# A nanobody against a Chitinophaga YciI family protein

The nanobody covered a surface formed by helices and neighbouring loops of its target, a YciI family protein from Chitinophaga. Nothing was tested at the bench: all structures and effects on binding were computed.

Target sequence: MVLLRKGPIRNQDTALAAKIQQAHMDNINKMATAGKLLVAGPFENDEELRGILIMDCKDSLEVVSLVNKDAAVIAGRLVFEVKPWWTVKNCIFK

Starting nanobody, the first running best: QVQLVESGGGPVEAGGSLRLSCAASGRTDGLLVMAWFRQAPGKEREFLSVLIWEEDIASIADSVKGRFTMSRDPAKITVYLQMNGLKPEDTAVYYCAADTDVESNRYYYEDAYDDWGQGTQVTVSS

A model of the two together, with the target as the first chain:
């Protein structure tokens, strides 16, 4: 599980922030298409914790390598934390 | 390894402009980010700007926003720092940095970068 939180660099104007958001979504889609991301979702009313990613990677280093390519992370708008966790076999998300 | 060579520094009068260049060479496949830092005498290195190579998106530090801009030339594998409205407090050695290693994070800190140039001196006179 990846926790996405507000990052320390949030001085981007509306146009730049929108470009960064699109690049963020592009990285989300790329990870999902590669079978590395199972679930992604923003939190509705949590300003500090922005969302979670449920990833299926070989180890935490692969998770870090994929999430570090996110433009929102690079630009300082988001930070992330990797939480390894266990789930039941054949868990299904709709 | 990425080799980085900065150029374009020198003396300039207050209120003037300079454009710094940083050419990257060597193993530039998978280049993720390039950045500008500076170090004034007796101070720690200060983050100025990071450019996300593939997206051509630059993020800039508050301290220089509105005066400094970062851009790239992908054909030359080169980034630029356009510095306008220069002040004596901008006097520093300006460094270019690059990273291809996706294990690094927090690219606004100097320890995220494995590859550095030797720096170019900018001196702003009153």
């Amino acid at each position: 599980m990846v926790l996405l939180r507000k990052g320390p660099i949030r001085n981007q104007d509306t146009a730049l922030a929108a470009k960064i958001q699109q690049a963020h979504m592009d990285n989300i889609n790329k990870m999902a298409t590669a079978g590395k991301l199972l679930v992604a979702g923003p939190f509705e009313n949590d300003e500090e914790l922005r969302g979670i990613l449920i990833m299926d990677c070989k180890d935490s280093l692969e998770v870090v390598s994929l999430v570090n390519k996110d433009a929102a992370v690079i630009a300082g708008r988001l930070v992330f934390e990797v939480k390894p966790w266990w789930t039941v076999k054949n868990c299904i998300f709709k | 390894q990425v080799q980085l060579v900065e150029s374009g520094g020198g003396p300039v009068e207050a209120g003037g402009s300079l454009r710094l260049s940083c050419a990257a060479s060597g193993r530039t496949d998978g280049l993720l980010v390039m950045a500008w830092f500076r170090q004034a005498p007796g101070k720690e290195r200060e983050f100025l700007s990071v450019l996300i190579w593939e997206e051509d998106i630059a993020s800039i530090a508050d301290s220089v926003k509105g005066r400094f801009t970062m851009s790239r030339d992908p054909a030359k594998i080169t980034v630029y720092l356009q510095m306008n409205g220069l002040k004596p407090e901008d006097t520093a050695v300006y460094y270019c940095a690059a990273d291809t290693d996706v294990e690094s994070n927090r690219y606004y800190y100097e320890d995220a970068y494995d590859d550095w140039g030797q720096g170019t001196q900018v001196t702003v006179s009153s």

Numbering is sequential along each chain and follows no antibody scheme. All mutations were in the binder.

At the start, the binder's Leu32, Val33, Ile52 and Tyr107 surrounded target Ile74, and its Ile57 lay against target Lys19 and Ile20. CDR3 ran from target Ser65, Asn68 and Lys69 to the Pro8 loop, while the framework hydrogen-bonded to target Asn11.

## E103T, N105Q, R106H and Y108W

The predicted binding outcome for these CDR3 mutations was a gain, and they were carried forward. Trp108 kept the tyrosine's contacts with target Pro8, Ile9 and Gly76 and added Val79, suggesting that a broader ring suited this nonpolar patch. Thr103 gained packing against target Leu61 and a backbone hydrogen bond to Asn68. Gln105 and His106 made only glancing contact.

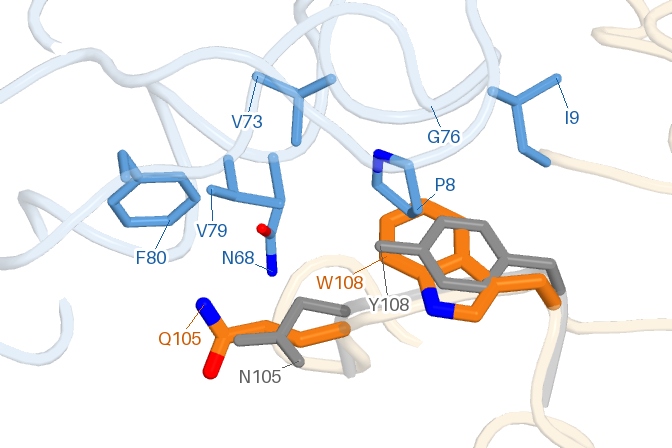
Y108W and N105Q near target Pro8, Ile9, Asn68, Val79 and Phe80, with old side chains gray, new ones orange and target residues blue. The close-ups each come from a single predicted structure, whose polar contacts are dashed; the discussion ignores those that don't recur across predictions.

## I57V and H106A

Engineered into the running best, this pair loosened predicted binding and was dropped. In CDR2, Val57 still met target Lys19 and Ile20 and added Leu16, while Ala106 lost the histidine's light touch on target Val79. Trimming either side chain may have weakened the packing.

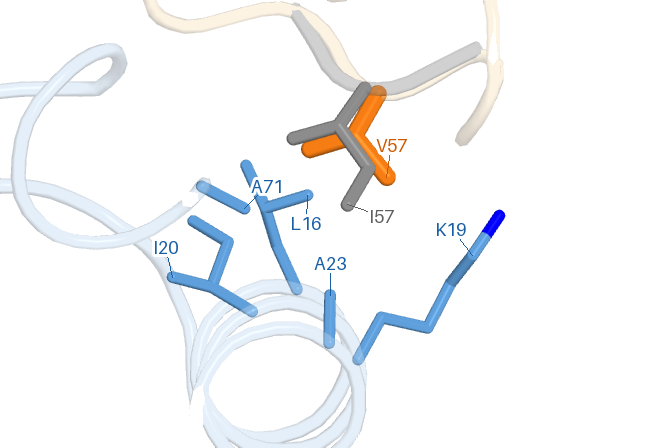
I57V beside target Leu16, Lys19 and Ile20.

## V50W, I52Y, Q105Y and Y107I

The modelled hold on the target became far looser, and the mutant was discarded. It could not be placed reliably, so its contacts were unknown. Binder positions 50, 52 and 107 had all bordered target Ile74, where two new aromatic rings may have caused crowding.

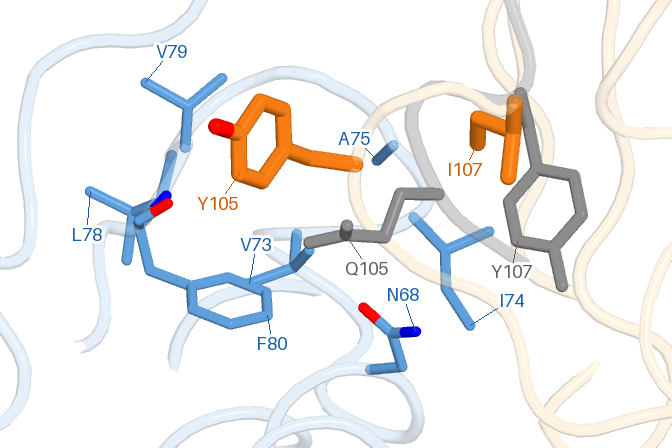
Q105Y and Y107I laid onto the earlier design's pose, near target Asn68, Ile74 and Phe80.

## V102L, T103E and W108S

Affinity was expected to decrease sharply, and the mutant was rejected. No dependable binding arrangement emerged. Serine removed the ring that had covered target Pro8, Ile9, Gly76 and Val79, a plausible cost. The binder also gained bulk beside target Ser65 and lost the threonine that had met Leu61.

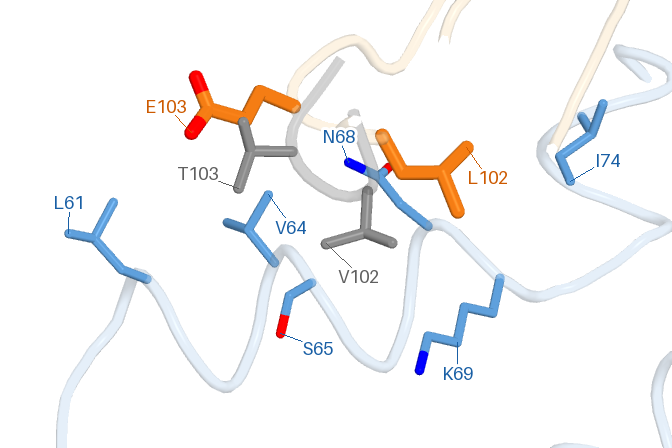
V102L and T103E near target Leu61, Ser65, Asn68 and Lys69.

## I52T, S59Y and S104N

In terms of predicted binding, this was a large step backward, and it was abandoned. Its placement was again uncertain. The binder's Ser59 had hydrogen-bonded to target Gln12 and the Ala75 backbone, in a space that tyrosine may have overfilled, though the other mutations could have contributed.

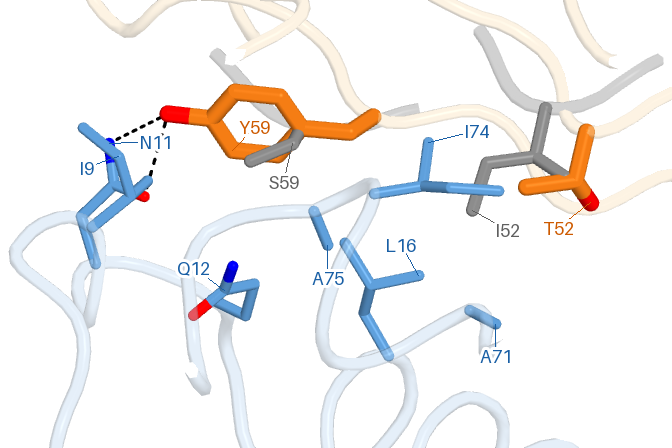
S59Y and I52T near target Gln12, Ala71, Ile74 and Ala75.

## I52N and V102T

This form was predicted to grip the target more tightly and became the running best. Asn52 kept contact with target Ile74 but left Ala71. Thr102 reproduced valine's contacts with target Ser65, Asn68 and Lys69, its hydroxyl perhaps suiting these polar neighbours. Binder residues 56 and 103 lost backbone hydrogen bonds, so the contacts did not explain the gain.

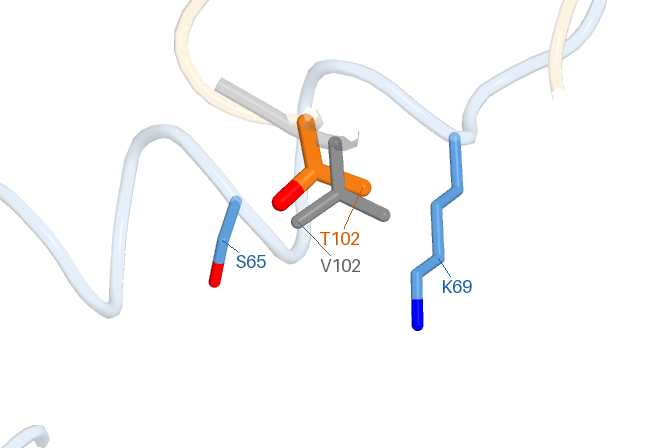
V102T beside target Ser65 and Lys69.

## N52L, S59G and T102D

The computed outcome was a loss, and the running best stood. Asp102 formed a salt bridge with target Lys69 and a hydrogen bond to Ser65, and Leu52 reached target Ala71. However, Gly59 gave up its packing and hydrogen bond at target Ala75, and binder Leu32 came off Ile74. These losses may have outweighed the new contacts.

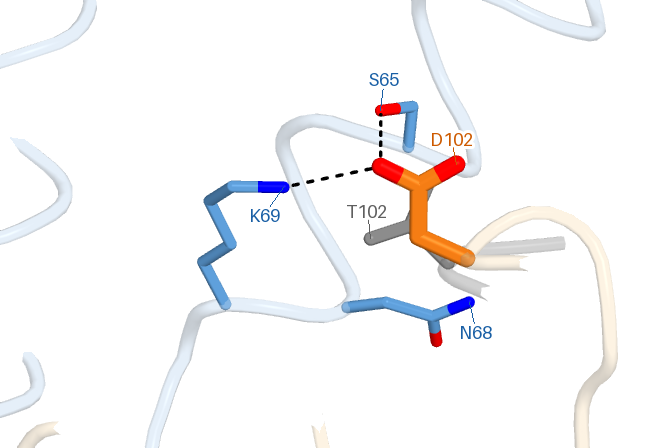
T102D beside target Ser65, Asn68 and Lys69.

## N52I and S104D

Introduced into the running best, these mutations loosened modelled binding and were not kept. Ile52 regained target Ala71, Asp104 retained the backbone hydrogen bond to target Asn68, and hydrogen bonds appeared elsewhere. The contacts offered no explanation, although burying part of the new carboxylate could have been costly.

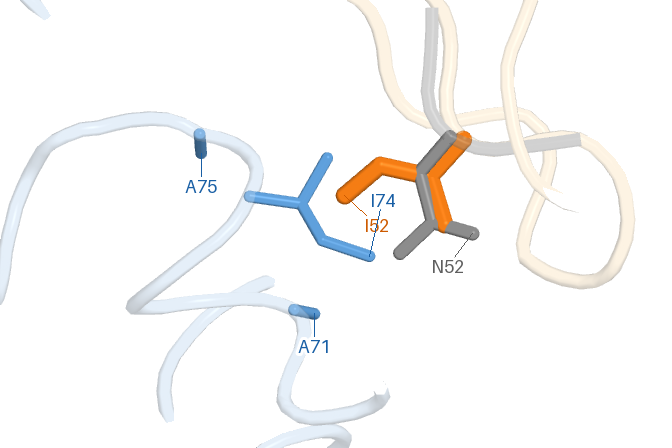
N52I beside target Ala71, Ile74 and Ala75.

## N52V, E55L and T103G

The predicted hold was neither tighter nor looser, so the running best stayed. Val52 added target Ala71, Leu55 only grazed target Ala23 where glutamate had packed, and Gly103 remained peripheral. Binder Asp101 gained a salt bridge with target Lys69, perhaps offsetting Thr102's lost contacts with Ser65 and Asn68.

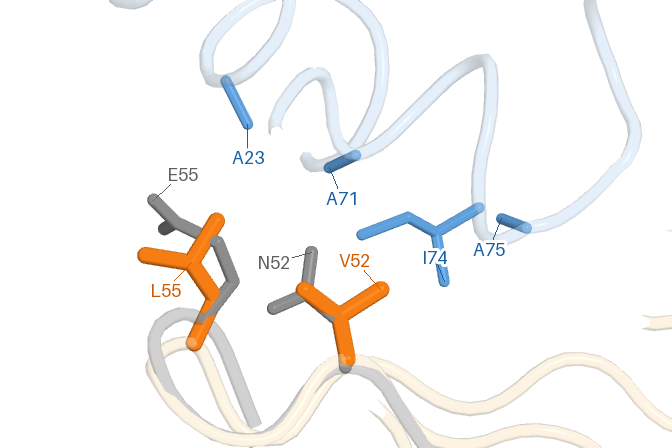
N52V and E55L near target Ala23, Ala71 and Ile74.

## V33T and S104R

Affinity was expected to stay put, and neither mutation was adopted. In CDR1, Thr33 lay against target Ile74 as the similarly shaped valine had. Arg104 kept the hydrogen bond to target Asn68, which used the backbone and so could survive a very different side chain.

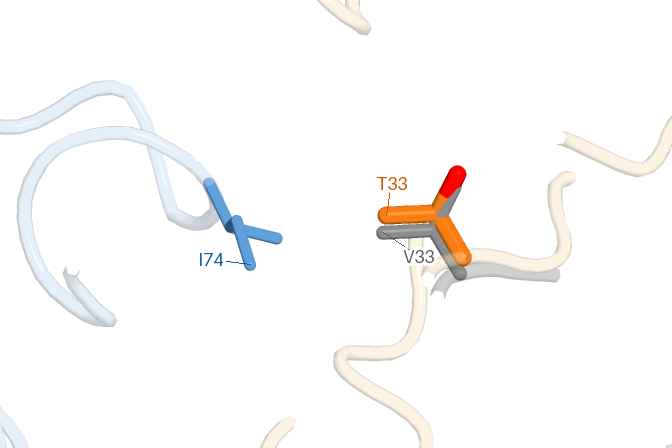
V33T beside target Ile74.

## I57E and Y107T

For predicted binding this was a step backward, and it was set aside. Glu57 left target Lys19 and Ile20 for Leu16 and formed no salt bridge with the lysine, suggesting that this site preferred a hydrocarbon side chain. Thr107 stayed on target Ile74 and added a hydrogen bond to its backbone, while binder Ser59 lost its packing against Ala75.

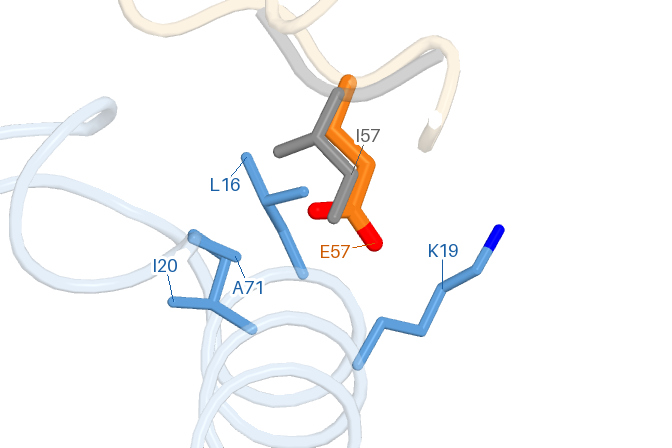
I57E near target Leu16, Lys19 and Ile20.

## V33I, V50T, D56L and T102N

This mutant gripped the target far less tightly in the prediction and was discarded. Ile33, Thr50 and Leu56 kept their predecessors' contacts. Asn102 lost the backbone hydrogen bond to target Asn68 and made one to the Ser65 backbone instead. That shift may have hurt, but a similar loss had been tolerated in the mutant carrying T103G.

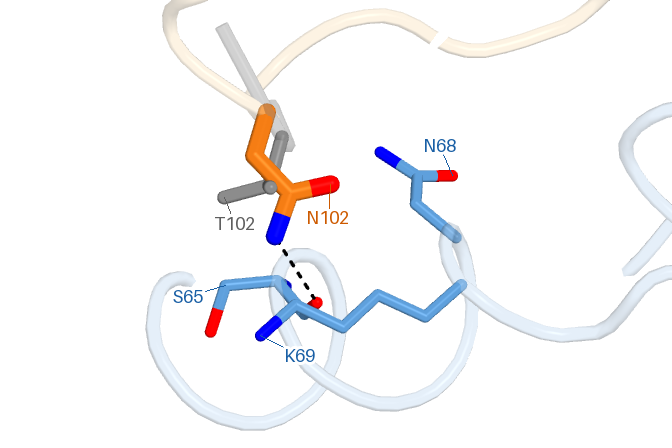
T102N beside target Ser65, Asn68 and Lys69.

## L32F, E55L and S59A

The predicted outcome was a gain, and this mutant became the running best. Leucine at binder position 32 had met only target Ile74, whereas the phenylalanine ring also reached Asn68 and Lys69, plausibly filling spare room. Ala59 stayed against target Ala75 without serine's hydrogen bond, and Leu55 made only light contacts. Binder Thr102 gained a hydrogen bond to target Ser65, and Thr103 returned to Leu61.

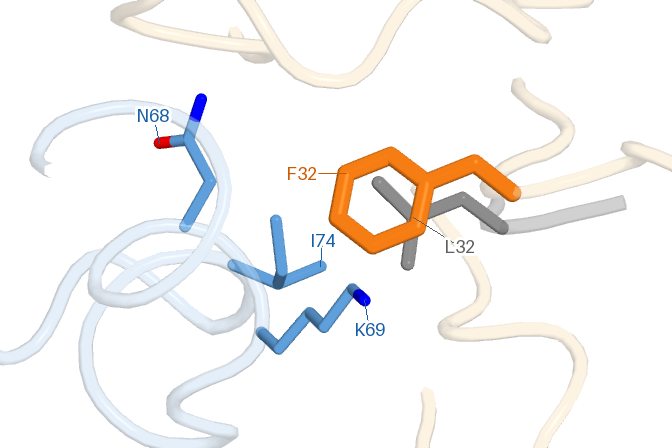
L32F beside target Asn68, Lys69 and Ile74.

## D99T and Y107F

Built into the running best, this CDR3 pair tightened predicted binding and was carried forward. Phe107 stayed against target Ile74, where shedding a hydroxyl may have eased burial. Position 99 had no lasting target contact before or after. Binder Gln105 gained packing on target Val64, but CDR3 lost some contact with Leu61, Val79 and Ile9, leaving the cause unclear.

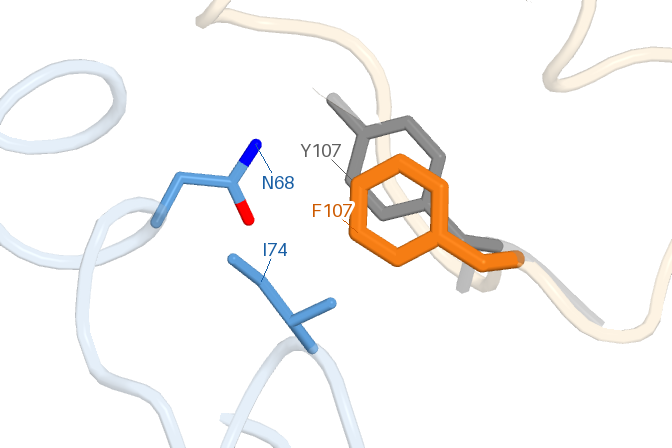
Y107F near target Asn68 and Ile74.

## I57F and F107Y

The modelled hold became much looser, and the mutant was rejected. Phe57 added target Leu16, Ala23 and Ala71 to isoleucine's contacts, yet its bulk may have forced a poorer fit. Tyr107 brought the hydroxyl back near target Ile74, and binder Gln105 came off Val64. Touching more residues did not ensure a better prediction.

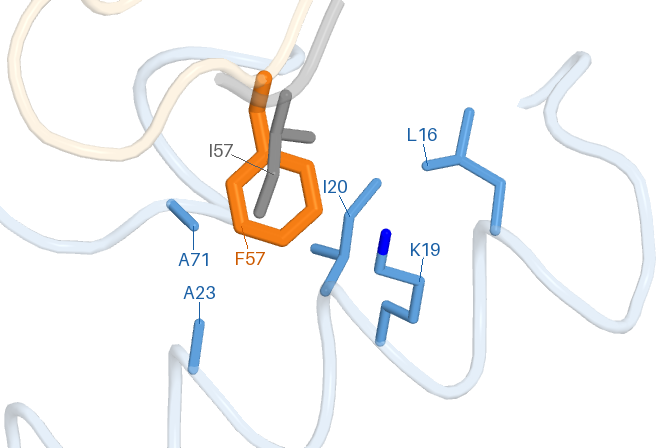
I57F among target Leu16, Lys19, Ile20, Ala23 and Ala71.

## T102A and W108Y

Affinity was expected to fall steeply, and the running best was retained. Ala102 kept its backbone bond to target Asn68 but had no hydroxyl for Ser65. Tyr108 met target Pro8 and Ile9 while losing the tryptophan's contacts with Gly76 and Val79. Either loss could have mattered.

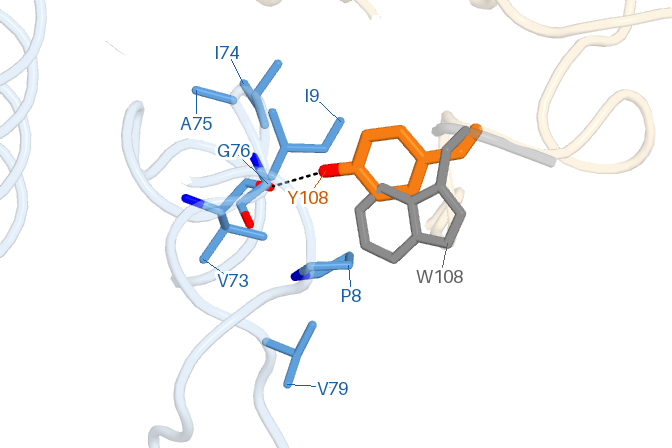
W108Y near target Pro8, Ile9, Gly76 and Val79.

## The best design

The overall best was the mutant that introduced D99T and Y107F. It carried L32F, I52N, E55L, S59A, D99T, V102T, E103T, N105Q, R106H, Y107F and Y108W. It was predicted to bind far better than the start, with moderate confidence in the modelled interface.

Final sequence: QVQLVESGGGPVEAGGSLRLSCAASGRTDGLFVMAWFRQAPGKEREFLSVLNWELDIAAIADSVKGRFTMSRDPAKITVYLQMNGLKPEDTAVYYCAATTDTTSQHFWYEDAYDDWGQGTQVTVSS

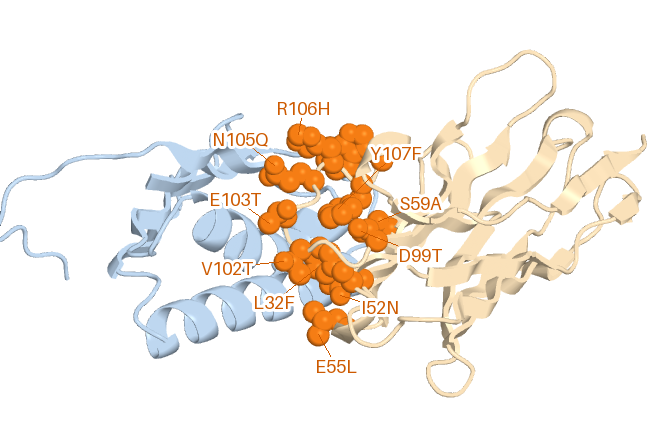
The final complex, with the target pale blue, the binder pale orange and side chains that differ from the start as orange spheres.

## What the target wants from a binder

Mutations always came in groups, so each preference is an inference. The predictions favored enclosing target Ile74 with the binder's Phe32, Val33, Asn52 and Phe107. They favored tryptophan at 108 over target Pro8, Gly76 and Val79, isoleucine at 57 against target Lys19 and Ile20, and a small side chain at 59 against target Ala75.

On the polar side, they favored threonine at 102 beside target Ser65, with backbone hydrogen bonds from 102 and 104 to target Asn68. Binder Gln105 lay against target Val64 and Phe80. The framework's Ile60, Asp62 and Lys65, which hydrogen-bonded to target Asn11, were never varied.

The predictions disfavored mutants that replaced the binder's Ile57, shrank Trp108, put glycine or tyrosine at 59, or placed large aromatics at 50 and 52. They also gave no reason to trade Thr102 for another residue, even one that formed a salt bridge with target Lys69.